# A minibinder against a Planctomycetota DUF2764 protein

The starting design is a 69-residue minibinder that rests its second helix against a DUF2764 domain-containing protein from Planctomycetota. The target sequence may be only one domain of that protein. Every structure and outcome here is a computed prediction, with no laboratory measurement behind it.

Target: MRDQYYYVITSLPYISLSEGSHIGRDDFLASCKNYLKRTDFEMLGSVSLFYAEEGDMPPGVIRRFFRWERGVRNVLVRLRTKSLGRESDELIRDEMVDHSQVILAEEAFNANSPLMAEEILNKARWRYLDELEFGHYFDIERLIVYFVKLQILERISSFDVEEGRERLNAIISQGAPDTD

Starting design: MTDKEKMELIIKALEELVNEDEPDEGFIIILQEELWNLMKKNGEDPKKVKIKIKDGEEVSPFDPIFQQI

Predicted starting complex, target first:
């Protein structure tokens, strides 16, 4: 029987892709720390959007999310490899990829720009997380889904177009035309 | 600075950033976006561009290796 974290979960602020979040990962983890049993809190703290290997993550919703994301990524890699004029004649063990993941990868690949591709992927990641949270109302898996969603928002906020363009303009200015 | 010179600077910056131990994904995405827009403006196909990563392998600068979870 899983522990039920009614108080923590009902106390969490609403978050969405459109409105974002008023709390960050540190505030979220601090709010959980004194209400979760130690092993669940340690597991929650290890949850990340970025895993190099499947074995680096705990079992459950995060592993299912990683497998789904890996399937989408593998189709994208094949599409980009073909686009570079390289043969994709190596048989990839992605025959298990769902048709909906193929459609998603094709939408991202055919997006009008890298930022638009990211928007497509993050929207789909959010929708898949909503599917994964079904049946998880007050358990640790619900908190894991919330934390992954916060990390998606954190990733989106790192795409600071204004700041990034300022940094790029600084690079361009250092290579100014009078160097000829 | 010409658009071609800007594209070359961005490609060089991307090559340096992707080969770092902890790549700045936020900045990488913005550079990818600017490179994409410059190439489209100049009638070039962004999907045909290659960069060289640490292992000598040539990949697309838009490869999702920086977008995986």
């Amino acid at each position: 029987m899983r522990d039920q974290y009614y108080y923590v979960i009902t106390s969490l602020p609403y978050i969405s892709l459109s409105e974002g979040s008023h709390i960050g990962r540190d505030d979220f983890l601090a709010s959980c720390k004194n209400y979760l049993k130690r092993t669940d809190f340690e597991m929650l703290g290890s949850v990340s959007l970025f895993y190099a290997e499947e074995g680096d993550m705990p079992p459950g919703v995060i592993r299912r999310f990683f497998r789904w994301e890996r399937g989408v990524r593998n189709v994208l890699v094949r599409l980009r490899t073909k686009s570079l004029g390289r043969e994709s004649d190596e048989l990839i063990r992605d025959e298990m990829v769902d048709h909906s993941q193929v459609i998603l990868a094709e939408e991202a690949f055919n997006a009008n720009s890298p930022l638009m591709a990211e928007e497509i992927l993050n929207k789909a990641r959010w929708r898949y997380l909503d599917e994964l949270e079904f049946g998880h109302y007050f358990d640790i898996e619900r908190l894991i889904v919330y934390f992954v969603k916060l990390q998606i928002l954190e990733r989106i906020s790192s795409f600071d177009v204004e700041e990034g363009r300022e940094r790029l303009n600084a690079i361009i200015s250092q290579g100014a035309p009078d160097t000829d | 600075m010409t658009d071609k010179e800007k594209m070359e600077l961005i490609i060089k910056a991307l090559e340096e950033l992707v080969n770092e131990d902890e790549p700045d994904e936020g900045f990488i995405i913005i550079l990818q976006e600017e490179l994409w827009n410059l190439m489209k403006k100049n009638g070039e196909d962004p999907k045909k561009v290659k960069i060289k990563i640490k292992d000598g392998e040539e990949v697309s600068p838009f490869d999702p290796i920086f977008q995986q979870i």

Binder helix 2 spans two target surfaces. Phe27, Ile30, Leu31 and Glu34 face the target stretch from Asp160 to Ile171, while Ile29, Gln32, Glu33 and Trp36 meet the region around target Pro114 and Leu115. Binder helix 1 touches target Leu168 and Ile172, and the later loops reach target Arg73, Arg80 and Phe109.

Each design is compared with the reference, meaning the best design so far, which is initially the starting one.

## Helix 2 and its edges

The sequence containing aspartate in place of Gly26 is predicted to bind the target more loosely. Glycine only grazes target Ser158 and Phe159, whereas aspartate lies against Phe159 and forms a salt bridge with target Arg155. Farther away, binder Pro64 loses target Arg80 and binder Gln68 loses target Arg73. Those losses, or the cost of placing a charge beside an aromatic ring, may outweigh the new ion pair.

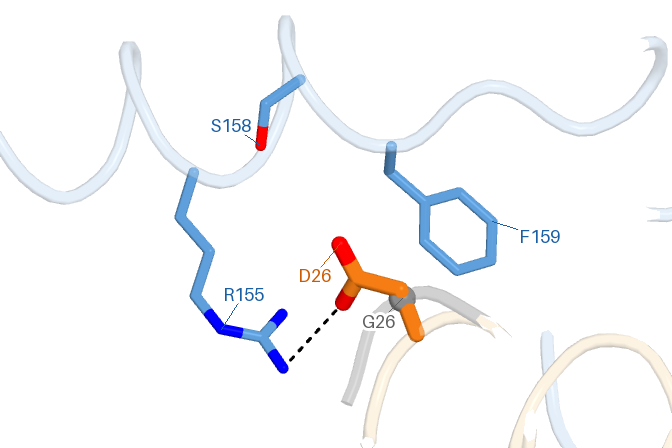
Aspartate in place of Gly26 near target Arg155, Ser158 and Phe159, with the old residue gray, the new one orange and the target's residues blue. The close-ups each come from a single predicted structure, whose polar contacts are dashed; the text goes by what most predictions agree on, which may be fewer bonds.

Tyrosine in place of Trp36 is flagged as a possible loss of predicted affinity. Both residues hydrogen-bond to the backbone of target Asn112 and cover Asn112, Ser113 and Pro114, so the local contacts do not explain the drop. The smaller ring may cover this loop less fully, and binder Lys47 also loses touch with target Phe109.

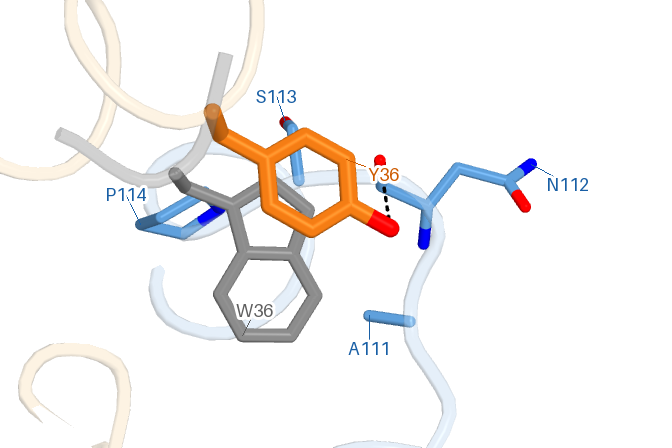
Tyrosine in place of Trp36, with target Asn112, Ser113 and Pro114.

For the variant with glutamine in place of Glu25, modelled binding is on par with that of the reference. The salt bridge to target Arg155 becomes a hydrogen bond, and glutamine also touches target Phe50. Elsewhere, the backbone of binder Gln67 gains a hydrogen bond to Arg155, while binder Glu34 loses its salt bridge to target Arg165. A charge at position 25 appears dispensable. The starting design remains the reference.

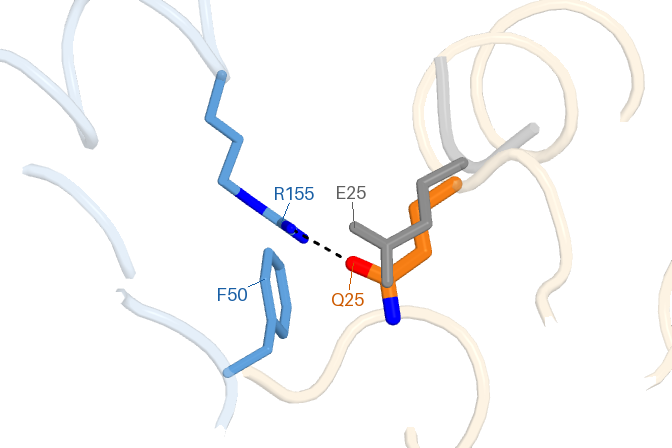
Glutamine in place of Glu25, with target Phe50 and Arg155.

The next design puts methionine in place of Ile29, and the predicted outcome for binding is an improvement. Methionine keeps isoleucine's contacts with target Leu115, Glu118 and Phe159 and adds Pro114. Its longer, flexible, nonpolar chain probably fits this largely hydrophobic patch more fully. Binder Pro64 and Ile69 also pick up target Val77 and Phe50, respectively, though binder Gln68 loses target Arg73. This design becomes the reference, carrying Met29 forward.

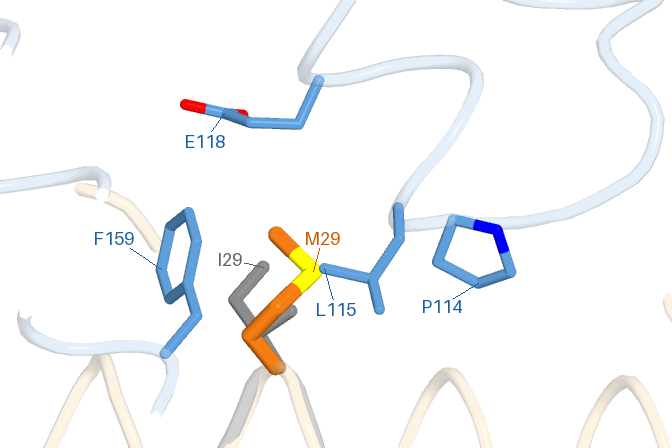
Methionine in place of Ile29, with target Pro114, Leu115, Glu118 and Phe159.

## Strand 2 and the C-terminal loop

With tryptophan in place of Val59, predicted binding would probably be untouched. Valine, on binder strand 2, only brushes target Leu84, and tryptophan finds no lasting contact with the target. The larger ring seems to have nothing to rest against. Binder Ile69 loses target Phe50 at no evident cost, and the reference keeps Val59.

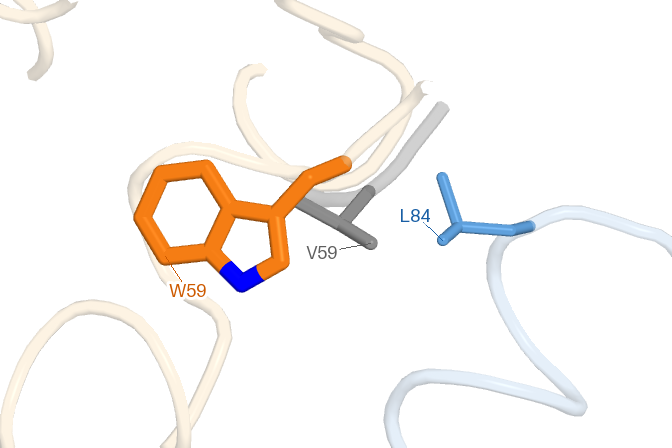
Tryptophan in place of Val59, with target Leu84.

Carrying glutamate in place of Gln67, the design is expected to bind no differently from the reference. Glutamine in this loop hydrogen-bonds to target Arg73. Glutamate instead forms a salt bridge with target Arg155 but sits close to the negative charge of target Glu118, so attraction and repulsion may cancel. Binder Ile69 again loses target Phe50. The mutation is not kept.

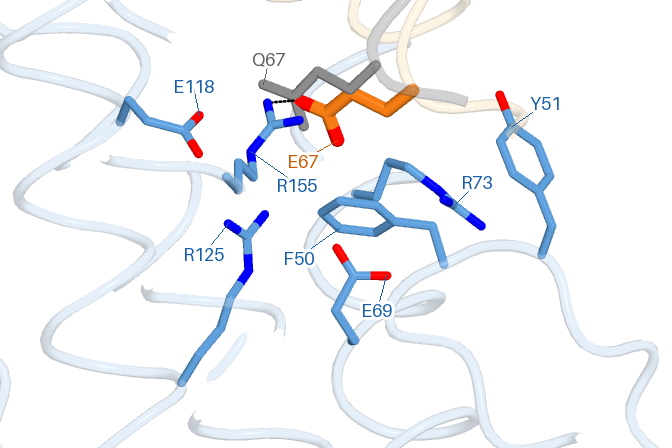
Glutamate in place of Gln67, with target residues including Arg73, Glu118 and Arg155.

The sequence containing glutamate in place of Phe62 is predicted to bind with unchanged tightness. Phenylalanine lies against target Pro114, whereas glutamate touches target Val77 and the binder settles into a different position. Binder Lys47 loses its hydrogen bonds to target Ser83 and Asn110, and binder Pro64 loses Val77. The contacts do not show why these losses are tolerated. The reference keeps Phe62.

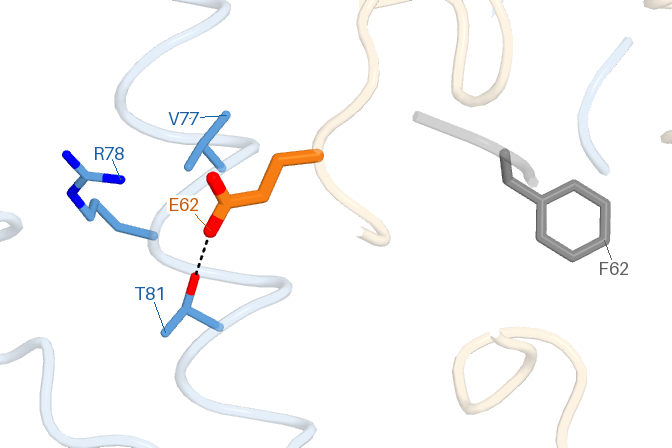
Glutamate in place of Phe62 near target Val77, Arg78 and Thr81, with the old binder overlaid on the new pose.

## The N-terminal end of helix 2

Alanine in place of Phe27 is flagged as a possible large loss of predicted affinity. The phenylalanine ring lies over target Gly164, between Arg167 and Ile171. Glycine has no side chain and so leaves room on a helix surface that a ring can fill. Alanine scarcely reaches the target, and the binder moves, separating its Ile30 from target Val161 and its Glu34 from target Arg165. New contacts, including a salt bridge from binder Asp63 to target Arg80, evidently do not compensate.

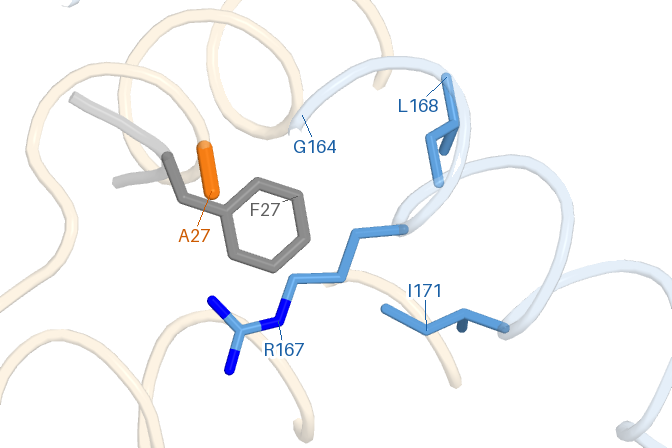
Alanine in place of Phe27, with target Gly164, Arg167, Leu168 and Ile171.

For the variant with leucine in place of Phe27, modelled binding is weaker than that of the reference. Leucine still meets target Arg167 and Ile171 but misses Gly164. Binder Ala13 gains Ile171, while binder Glu34 packs less against target Arg165 and binder Lys47 loses its hydrogen bonds to target Ser83 and Asn110. The drop is smaller than with alanine, suggesting that nonpolar bulk does part of the ring's job.

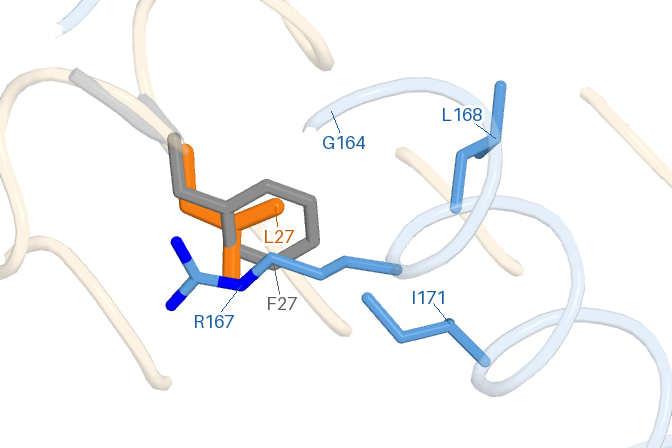
Leucine in place of Phe27, with target Gly164, Arg167, Leu168 and Ile171.

The next design puts glutamine in place of Met29, and the predicted outcome for binding is a steep decline. Glutamine retains target Phe159 but gives up Pro114, Leu115 and Glu118. Nearby, binder Ile30 loses target Asp160 and Val161, and binder Glu33 loses its hydrogen bond to target Ser113. Glutamine is about as long as methionine, and even the shorter isoleucine fares better, so the polar amide is the likely problem. The reference keeps Met29.

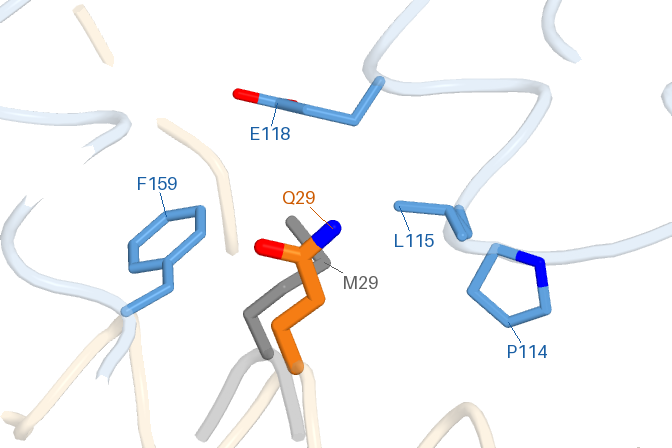
Glutamine in place of Met29, with target Pro114, Leu115, Glu118 and Phe159.

## Around target residues 109 to 116

With tyrosine in place of Lys47, predicted binding would probably be improved. Lysine, in a binder loop, touches target Phe109 and hydrogen-bonds to target Asn110 and, through its backbone, Ser83. Tyrosine gives up both bonds and lies against target Arg80 and Phe109. An aromatic ring can pair well with both arginine and phenylalanine, and removing a positive charge near Arg80 may also help. Binder Gln68 regains target Arg73, while binder Trp36 and Lys50 lose packing with target Asn112 and Leu84, respectively. This design, with Met29 and Tyr47, becomes the reference.

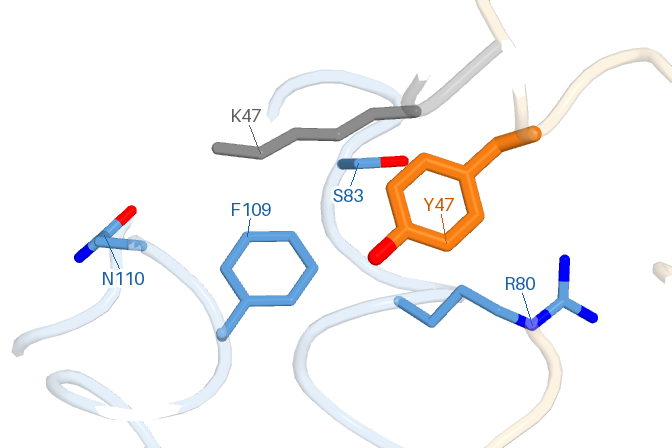
Tyrosine in place of Lys47, with target Arg80, Ser83, Phe109 and Asn110.

Carrying histidine in place of Glu33, the design is expected to be a much weaker binder than the reference. Glutamate, on helix 2, hydrogen-bonds to target Ser113 and to the backbone of Leu115, where the negative charge should suit the start of a target helix. Histidine keeps the Ser113 bond and touches Leu115 and Met116, but loses the backbone bond. Its ring may also disturb its neighbors, since binder Met29, Ile30 and Gln32 lose target Glu118, Asp160 and Pro114, respectively. Glu33 stays.

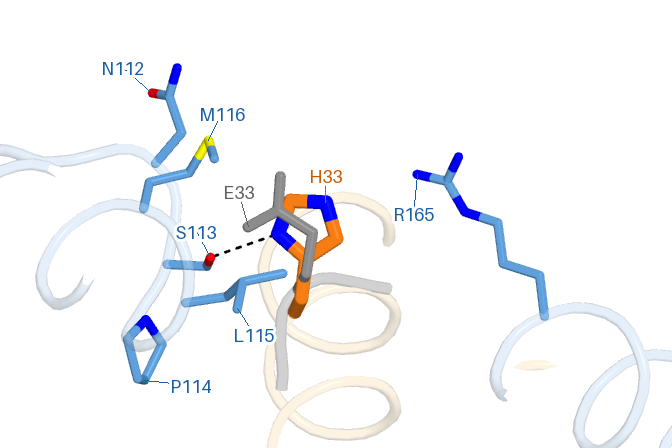
Histidine in place of Glu33, with target residues including Ser113, Leu115 and Met116.

## Along target residues 155 to 171

The sequence containing threonine in place of Glu25 is predicted to bind about as tightly as the reference. The salt bridge to target Arg155 disappears, and threonine makes only glancing contact with target Phe159. As with glutamine here, the ion pair seems to contribute little, perhaps because water competes for both charges. The mutation is not kept.

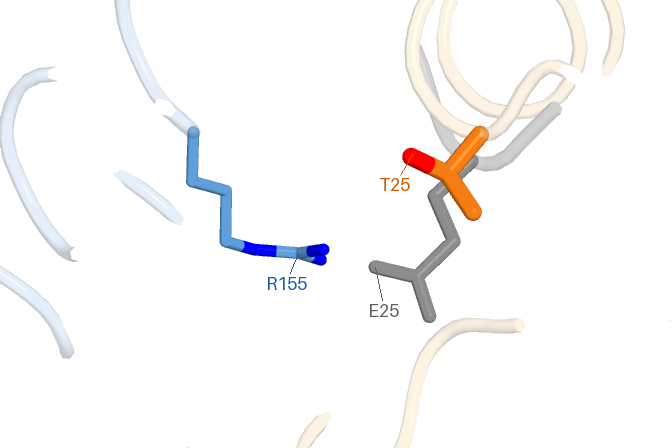
Threonine in place of Glu25, with target Arg155.

Glutamine in place of Glu34 is flagged as possibly neutral for predicted affinity. Glutamate lies against target Arg165 and Leu168 and forms a salt bridge with the arginine. Glutamine keeps only Leu168, suggesting that this ion pair is also optional. The reference is unchanged.

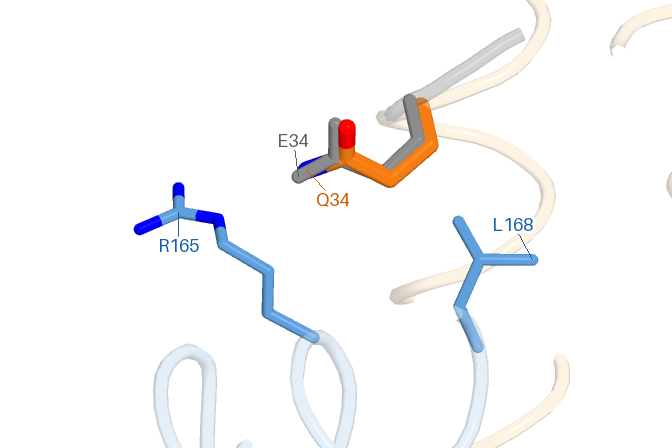
Glutamine in place of Glu34, with target Arg165 and Leu168.

For the variant with leucine in place of Phe27, now alongside Tyr47, modelled binding is weaker than that of the reference. Leucine holds only target Arg167, losing Gly164 and Ile171. As before, binder Ala13 picks up Ile171 and binder Glu34 packs less against target Arg165. The preference for phenylalanine thus holds with either lysine or tyrosine at position 47.

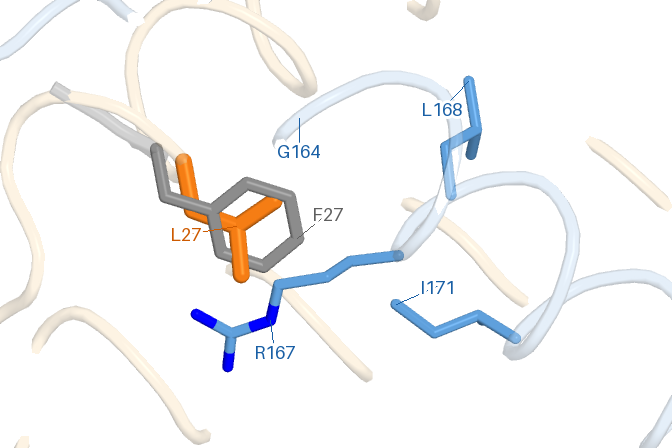
Leucine in place of Phe27 in the Tyr47 design, with target Gly164, Arg167, Leu168 and Ile171.

The next design puts isoleucine in place of Phe27, and the predicted outcome for binding is a decline. Isoleucine touches target Glu163 and Arg167 but leaves Gly164 and Ile171. Binder Ala13 and Leu31 take up Ile171, while binder Glu34 loses target Arg165. No replacement tried here preserves the ring's close contact with Gly164, which suggests that a broad, flat side chain fits best. Phe27 stays.

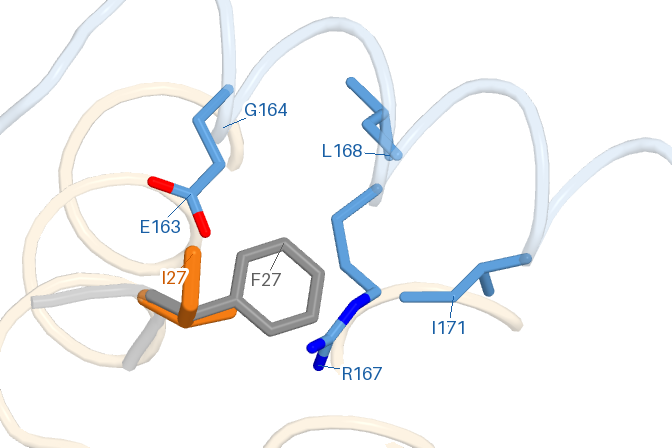
Isoleucine in place of Phe27, with target Glu163, Gly164, Arg167, Leu168 and Ile171.

## What this target wants from a binder

The best design overall has methionine in place of Ile29 and tyrosine in place of Lys47. It is predicted to bind better than the starting design, with a confidently modelled interface.

Final design: MTDKEKMELIIKALEELVNEDEPDEGFIMILQEELWNLMKKNGEDPYKVKIKIKDGEEVSPFDPIFQQI

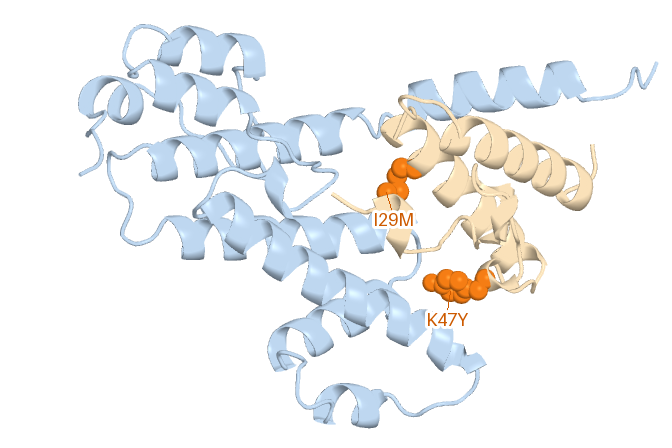
The whole final complex, with the target pale blue, the binder pale orange and the side chains that differ from the start as orange spheres.

The predictions favor an interface carried by binder helix 2. Position 27 does best with phenylalanine over target Gly164, and position 29 with a long nonpolar chain such as methionine across target Pro114, Leu115 and Phe159. Glutamate is favored at 33, bonded to target Ser113 and the Leu115 backbone, and tryptophan at 36, covering the adjacent target loop. Beyond the helix, tyrosine at 47 suits target Arg80 and Phe109. Binder Ile30 and Leu31 also contact the target, but their contributions are untested.

The mutations tried at binder positions 25, 34, 59, 62 and 67 make little predicted difference, and salt bridges to target Arg155 or Arg165 bring no clear benefit. The predictions argue most strongly against alanine at 27, glutamine at 29 and histidine at 33, and also disfavor aspartate at 26, leucine or isoleucine at 27, and tyrosine at 36.